The starting design was a nanobody (VHH) modelled against the helical surface of an acyl carrier protein from Pseudomonas.

Target sequence: MRSRLYIAFQLQWILASFLEQSLHRIQPNVTLDELGADSFDVVELQAIVEETFSISIPRQIRTYTTFADLVELVCSLLPPR

Starting nanobody: QVQLVESGGGLVQPGGSLRLSCVASGFTSSSYFSNWFRQAPGKEREFVAGVTSSGSSTYYADSVKGRFTVSRDDAKNTVYLQMNSLKPEDTGVYYCKRFDIVRIRLLWGQGTQVTVSS

Structure prediction before any mutation:
């Protein structure tokens, strides 16, 4: 079982690495487009997150999705322990 | 110490073909997403083609669909870009990019020059 904090840390590393940003830029209210993501980046990022966490995200995430939104989304899709 | 190296670029006439290779040294995982990008002088780098971790899904920019094919050979740690029916507007430096899902690491190659000219 991965805690919310651990999931948030993993997502932070994924965003920073994929979007070539410093970890400190990945704050709760930052949007993906503020981190430099375009619509293609968001499609690929969704596939990366889905494969990393073995989840299926039911709706496409958007460039205006925040880091906090993404953490909450991933947490909601992981099985309970 | 993981590096991506592109090769296979060169000078080719319009309508010709080239196959680019992107070889990863020290890469032992098949869990990565890979893309090709290109950059013409004075222009921003643009997406060309991509392949998912499984290799079953490929994606192409509209400008190259039907002409370019991306593929991977995990035994050789290599991703290929087969470029057919080349046009002068395909001229540029071609870069491979990989995102390693296991290590959570983005890698870029240094690029290989493709020139399509009479």
């Amino acid at each position: 079982m991965r805690s919310r904090l651990y999931i948030a840390f993993q997502l932070q590393w994924i965003l920073a690495s994929f979007l070539e940003q410093s970890l400190h830029r990945i704050q709760p209210n930052v949007t993906l487009d503020e981190l430099g993501a375009d619509s293609f980046d968001v499609v690929e990022l969704q596939a990366i997150v889905e494969e990393t966490f073995s989840i299926s995200i039911p709706r496409q995430i958007r460039t205006y999705t925040t880091f906090a939104d993404l953490v909450e989304l991933v947490c909601s899709l992981l099985p309970p322990r | 110490q993981v590096q991506l190296v592109e090769s296979g670029g060169g000078l080719v006439q319009p309508g010709g073909s080239l196959r680019l290779s992107c070889v990863a040294s020290g890469f032992t995982s098949s869990s990565y997403f890979s893309n090709w990008f290109r950059q013409a002088p004075g222009k921003e780098r643009e997406f060309v083609a991509g392949v998912t971790s499984s290799g079953s899904s490929t994606y192409y920019a509209d400008s190259v669909k039907g002409r370019f094919t991306v593929s991977r050979d995990d035994a050789k740690n290599t991703v290929y870009l087969q470029m057919n029916s080349l046009k002068p507007e395909d001229t540029g430096v071609y870069y491979c990019k990989r995102f390693d899902i296991v290590r959570i690491r983005l890698l870029w190659g240094q690029g290989t020059q493709v020139t399509v000219s009479s």

All structures and outcomes here were computed, and none was checked by experiment. Residues are numbered sequentially along each chain, not by an antibody scheme.

CDR3 covered a largely hydrophobic patch. Its F99 lay against target S17, F18 and I48, I101 against target E51, and L106 against target E20, while I104 met target W13 and I14 and made a backbone hydrogen bond to S17. In CDR1, F33 rested on target E44, A47 and I48, and framework F47 met target F40. Binder N35, S53 and W108 hydrogen-bonded to target E44, E51 and E20, respectively.

Each variant was built from the best design so far, called the parent, and compared with it. Replacements always refer to the binder.

The first variant, F99E, put an acid in place of the ring touching target S17, F18 and I48. Relative to the parent, it made the predicted interaction much weaker. No reliable binding arrangement emerged, probably because a carboxylate is costly to bury among nonpolar groups, especially on an acidic target.

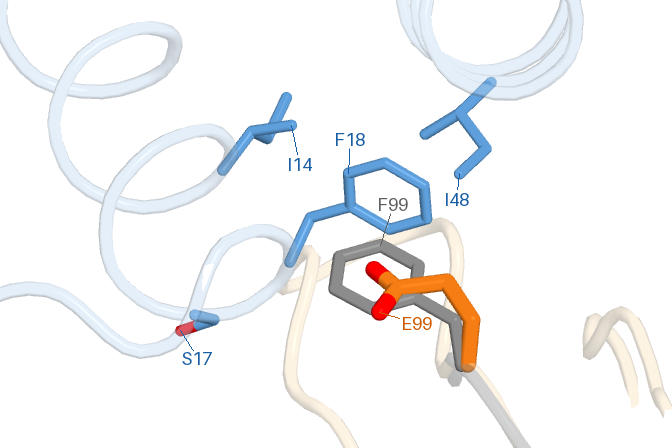
F99E laid onto the parent's pose near target I14, S17, F18 and I48, with the old side chain gray, the new one orange and target residues blue. Here and below, any dashes link polar atoms that lie close in one sampled model; a bond that most other predictions lack is treated as absent in the text.

F99L offered the same three target residues a smaller hydrophobic side chain. For predicted binding, it was strongly detrimental. The complex again could not be placed with confidence, suggesting that hydrophobicity alone could not substitute for the ring's size and flat face.

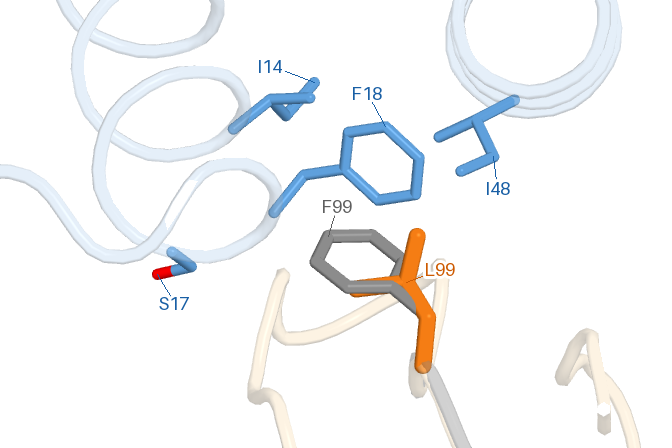
F99L laid onto the parent's pose near target I14, S17, F18 and I48.

Next came T52Y+K97R. In CDR2, T52 had no persistent contact, and in CDR3, K97 only grazed target F18 and E44. The pair improved modelled binding greatly and became the parent. Y52 reached target A47, while R97 lay against target F18 and formed a salt bridge with E44. The larger ring plausibly filled empty space, and arginine's broad guanidinium group suits a carboxylate, but neither replacement was tested alone, so the credit could not be divided.

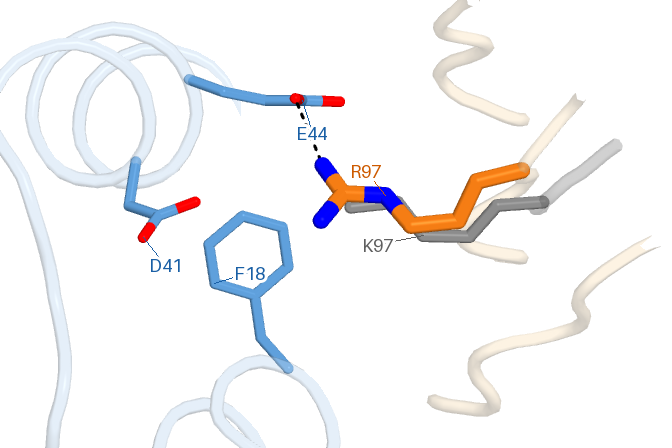
K97R with target F18, D41 and E44.

I104G removed the side chain covering target W13 and I14, at the position whose backbone bonded to target S17. Introduced into the parent, it produced a large loss in predicted binding. No dependable complex was obtained. Glycine could in principle keep the backbone bond, so lost hydrophobic cover and a looser loop were the likelier causes.

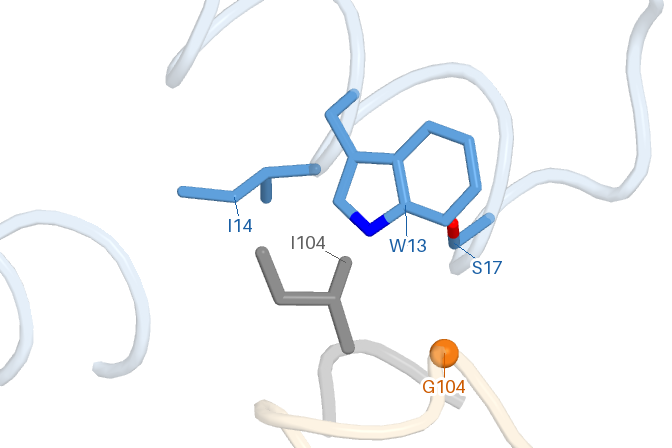
I104G with target W13, I14 and S17.

L106F enlarged a leucine that, in this parent, touched target F18 and E20. The computed verdict was sharply reduced binding. F106 kept F18 but not E20, and the nanobody settled differently. Binder S29 gained a hydrogen bond to target E51, but S53 lost its own, and binder F33 and R97 left target I48 and F18, respectively. The rigid ring probably could not fit without displacing the rest of the interface.

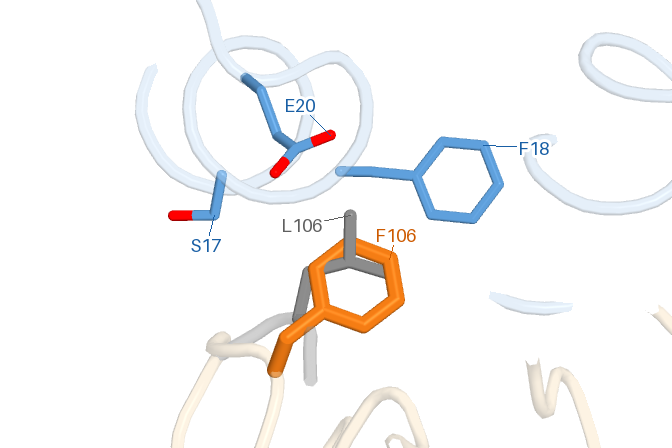
L106F with target S17, F18 and E20.

F33V shrank the CDR1 residue resting on target E44, A47 and I48. In the model it appeared favorable to binding, and it was carried forward. V33 kept E44 and I48 but gave up A47. Binder S31 now hydrogen-bonded to target E51, Y52 reached target V43 and I101 reached target I48, although R97 lost touch with target F18. The smaller side chain may have let its neighbors settle closer to the helix.

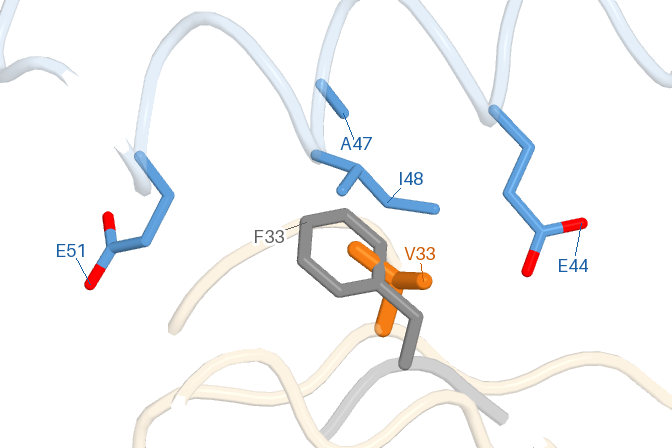
F33V with target E44, A47, I48 and E51.

I101L moved the branch point of a side chain that now spanned target I48, E51 and T52. Compared with the parent, it left the predicted interaction far weaker. L101 kept I48 and E51 but missed T52, and the bond from binder S31 to target E51 disappeared. With volume unchanged, shape was the likely issue.

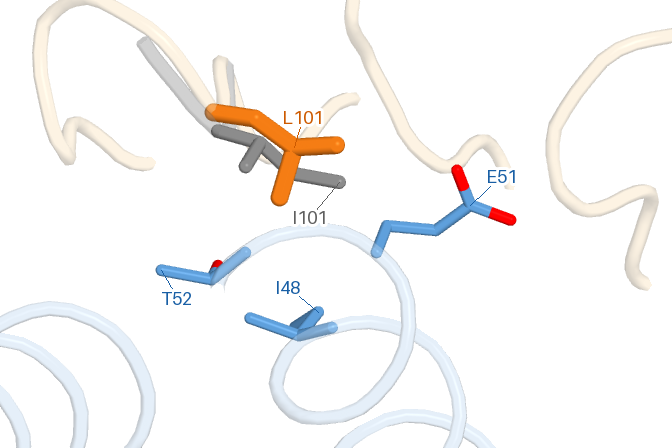
I101L with target I48, E51 and T52.

L106Y placed a phenol where the leucine's contact in this parent was target E20. As far as modelled binding went, it was highly detrimental. Y106 lay against target F18 and hydrogen-bonded to its backbone, and the nanobody moved. Binder S29 and R97 found target E51 and E20, but binder V33, F47 and Y52 came away from target I48, F40 and A47, respectively. The new polar contacts apparently did not repay the lost hydrophobic ones.

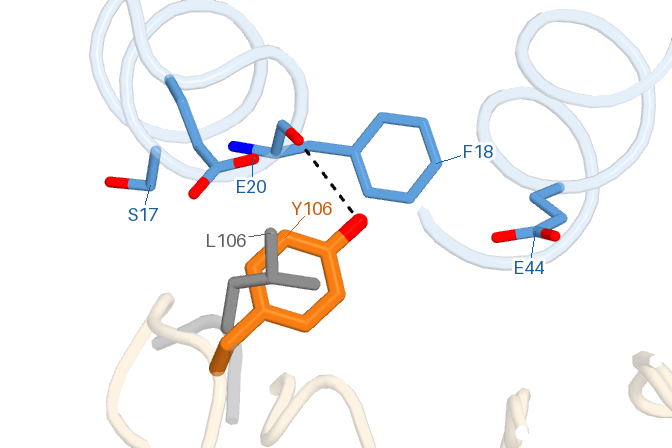
L106Y with target S17, F18, E20 and E44.

F99W enlarged the ring set against target S17, F18 and I48. This worsened predicted binding considerably. W99 retained all those partners, but binder I101 lost target I48 and binder L106 lost target E20. The indole may have been too bulky to let the surrounding loop lie close.

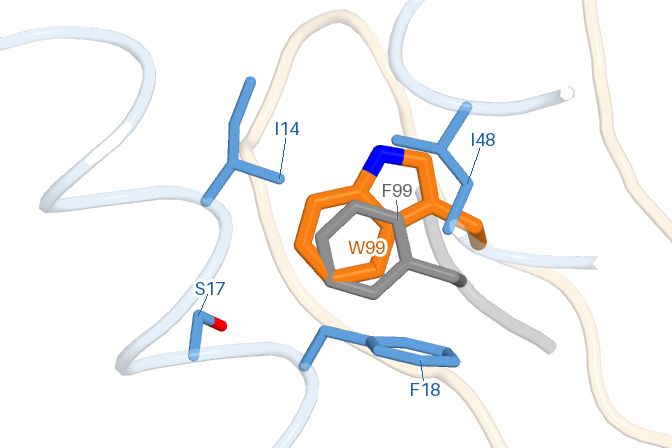
F99W with target I14, S17, F18 and I48.

Y59F took the hydroxyl from a CDR2 tyrosine with no lasting target contact. Placed in the parent, it produced a steep loss in computed binding. F59 touched target V43 and binder V33 gained target A47, while binder S31 lost target E51 and I101 lost target I48. These modest changes did not readily explain so large an effect.

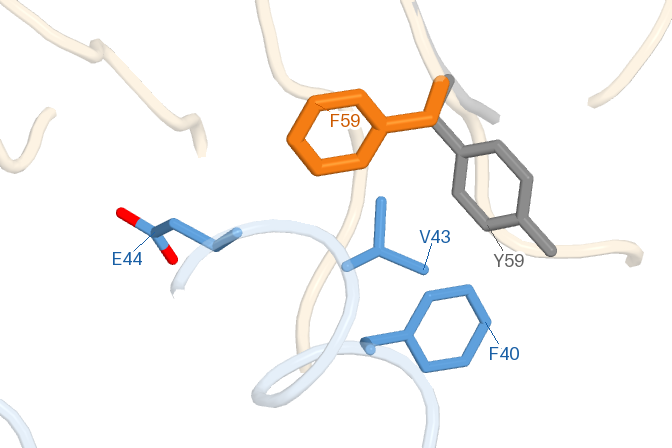
Y59F with target F40, V43 and E44.

F99I tried a beta-branched side chain in place of the ring contacting target S17, F18 and I48. The verdict was greatly reduced binding in the prediction. As with leucine, no trustworthy arrangement was found. Taken with the tryptophan result, this suggested a site closely matched to a single aromatic ring.

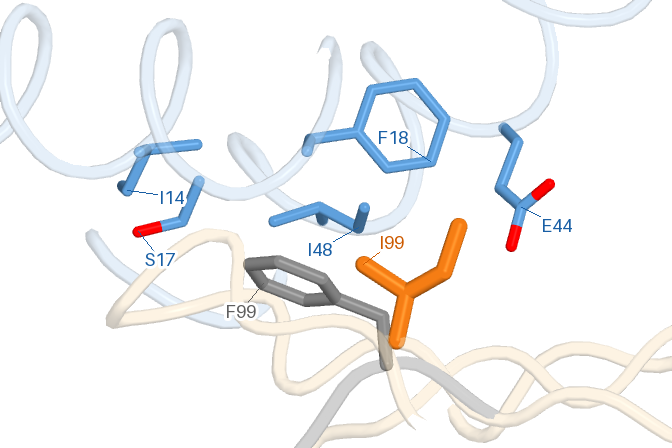
F99I laid onto the parent's pose near target I14, S17, F18, E44 and I48.

Y59L exchanged the CDR2 tyrosine, still without a regular partner, for an aliphatic residue. It appeared favorable to predicted binding and became the parent. L59 met both F40 and V43 of the target, with no contacts lost elsewhere. Phenylalanine had reached only V43, so leucine's shorter, branched shape probably mattered more than simply shedding the hydroxyl.

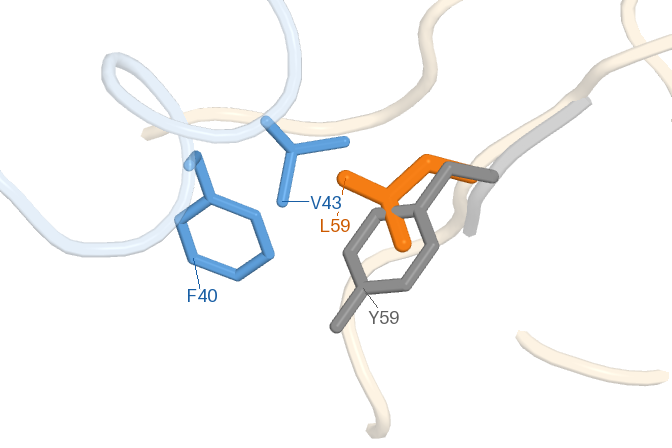
Y59L with target F40 and V43.

F99W+L106Y combined larger rings in CDR3, where F99 touched target S17, F18 and I48, and L106 touched target F18 and E20. Relative to the parent, the pair made the modelled interaction much weaker. W99 lost S17, and Y106 kept F18 but traded E20 for a hydrogen bond to target E44. Binder Y32 engaged target E51, while binder S31, L59 and I101 lost target E51, V43 and I48, respectively. Each replacement had been unfavorable alone, and together they probably crowded the region around target F18.

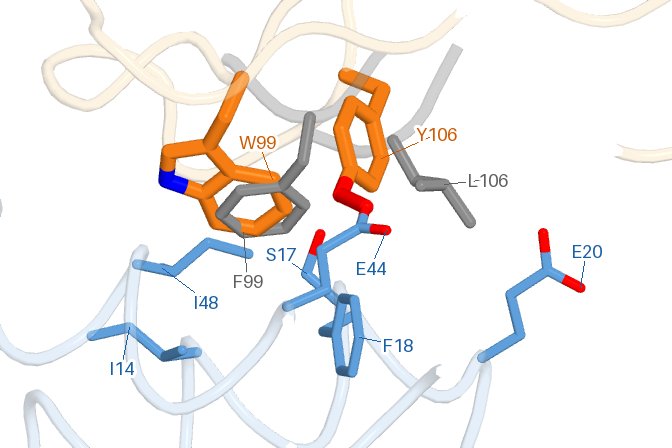
F99W+L106Y with target I14, S17, F18, E20, E44 and I48.

L106Y was then tried alone in the L59-containing parent, again replacing the leucine beside target F18 and E20. For predicted binding, it was severely detrimental. Y106 kept both partners and bonded to the F18 backbone, but the binder was repositioned. Its S29 gained target E51 and its Y52 swapped target A47 for F40, while V33 and L59 lost target I48 and V43. A good local fit seemed to come at the expense of distant contacts.

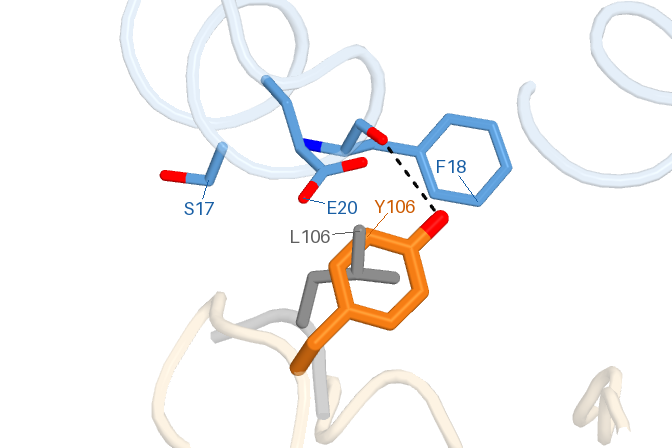
L106Y with target S17, F18 and E20.

I101L+L106Y altered both the isoleucine over target I48, E51 and T52 and the leucine beside target F18 and E20. The combination worsened computed binding substantially. L101 again missed T52, Y106 kept its partners and added the F18 backbone bond, and the nanobody sat differently. Binder S29 bonded to target E51, and V33 and S53 made backbone hydrogen bonds to target E44. However, binder N35, V33 and F47 lost target E44, I48 and F40, respectively. Neither replacement appeared to compensate for the other.

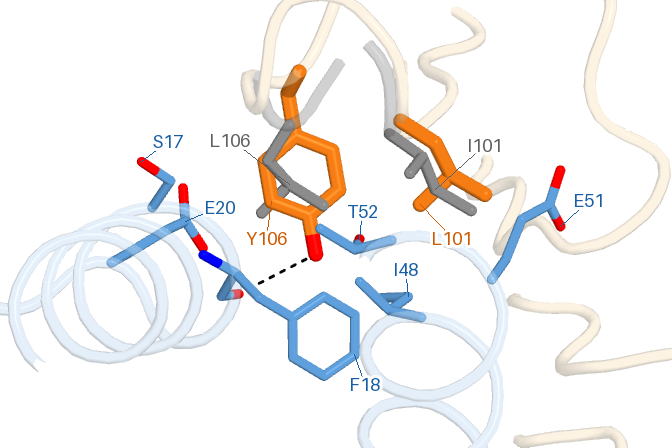
I101L+L106Y with target S17, F18, E20, I48, E51 and T52.

I101M put a longer, flexible chain at the position touching target I48, E51 and T52. Introduced into the parent, it produced a loss in predicted binding, though a milder one than leucine had in the earlier parent. M101 held I48 and E51 but, like leucine, missed T52. Branching close to the backbone may be what let isoleucine cover that residue.

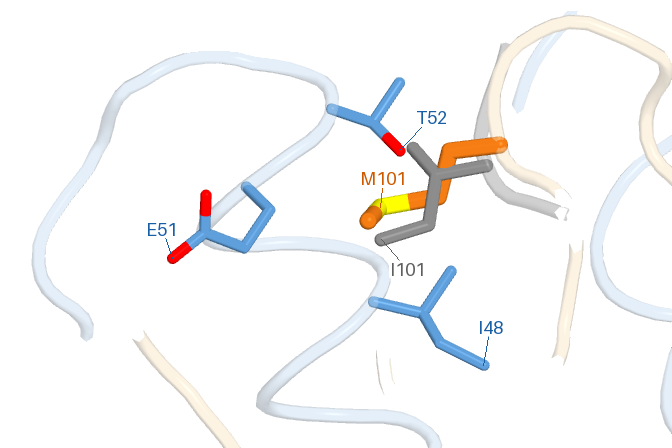
I101M with target I48, E51 and T52.

Y52F+L106F removed the hydroxyl from the tyrosine lying along target V43, E44 and A47, and enlarged the leucine beside target F18 and E20. The computed verdict was far poorer binding. No credible complex formed, so there were no new contacts to interpret. L106F had already been damaging alone and might account for the result, leaving the value of the Y52 hydroxyl unresolved.

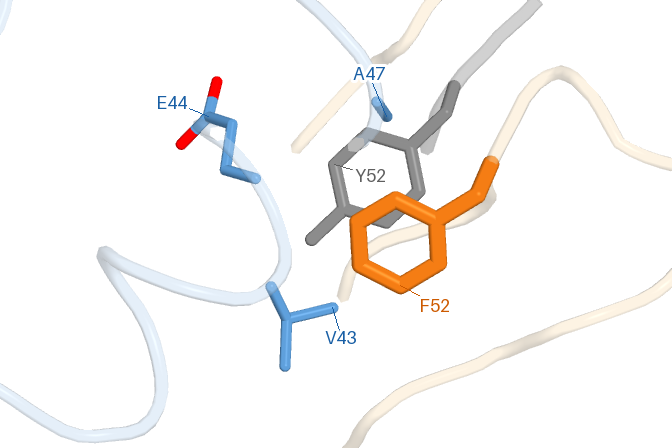
Y52F with target V43, E44 and A47.

The best design overall carried F33V+T52Y+Y59L+K97R. Its interface was modelled with confidence, and its predicted binding was far better than that of the start.

Final nanobody: QVQLVESGGGLVQPGGSLRLSCVASGFTSSSYVSNWFRQAPGKEREFVAGVYSSGSSTLYADSVKGRFTVSRDDAKNTVYLQMNSLKPEDTGVYYCRRFDIVRIRLLWGQGTQVTVSS

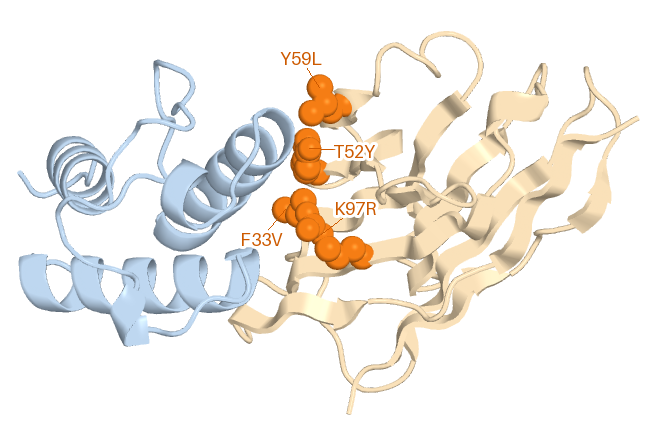
The final complex, with the target pale blue, the binder pale orange and side chains that differ from the start shown as orange spheres.

On this target, the predictions favor a closely fitted hydrophobic CDR3. They call for phenylalanine at binder position 99 against target S17, F18 and I48, isoleucine at 101 reaching target T52, a hydrophobic side chain such as isoleucine at 104 over target W13 and I14, and leucine at 106 beside target F18 and E20.

Along the helix running from target F40 to T52, they favor compact nonpolar residues, valine at binder position 33 and leucine at 59, with F47 also covering target F40. Tyrosine at 52 and arginine at 97 are supported as a pair. Target carboxylates are met by polar partners, E44 by binder N35 and R97, and E51 by binder S31.

The predictions disfavor acidic, aliphatic or larger side chains at 99, leucine or methionine at 101, glycine at 104, phenylalanine at 59 and aromatic rings at 106. They also caution against judging a replacement by its own contacts, since a new hydrogen bond repeatedly came with lost packing elsewhere and weaker modelled binding.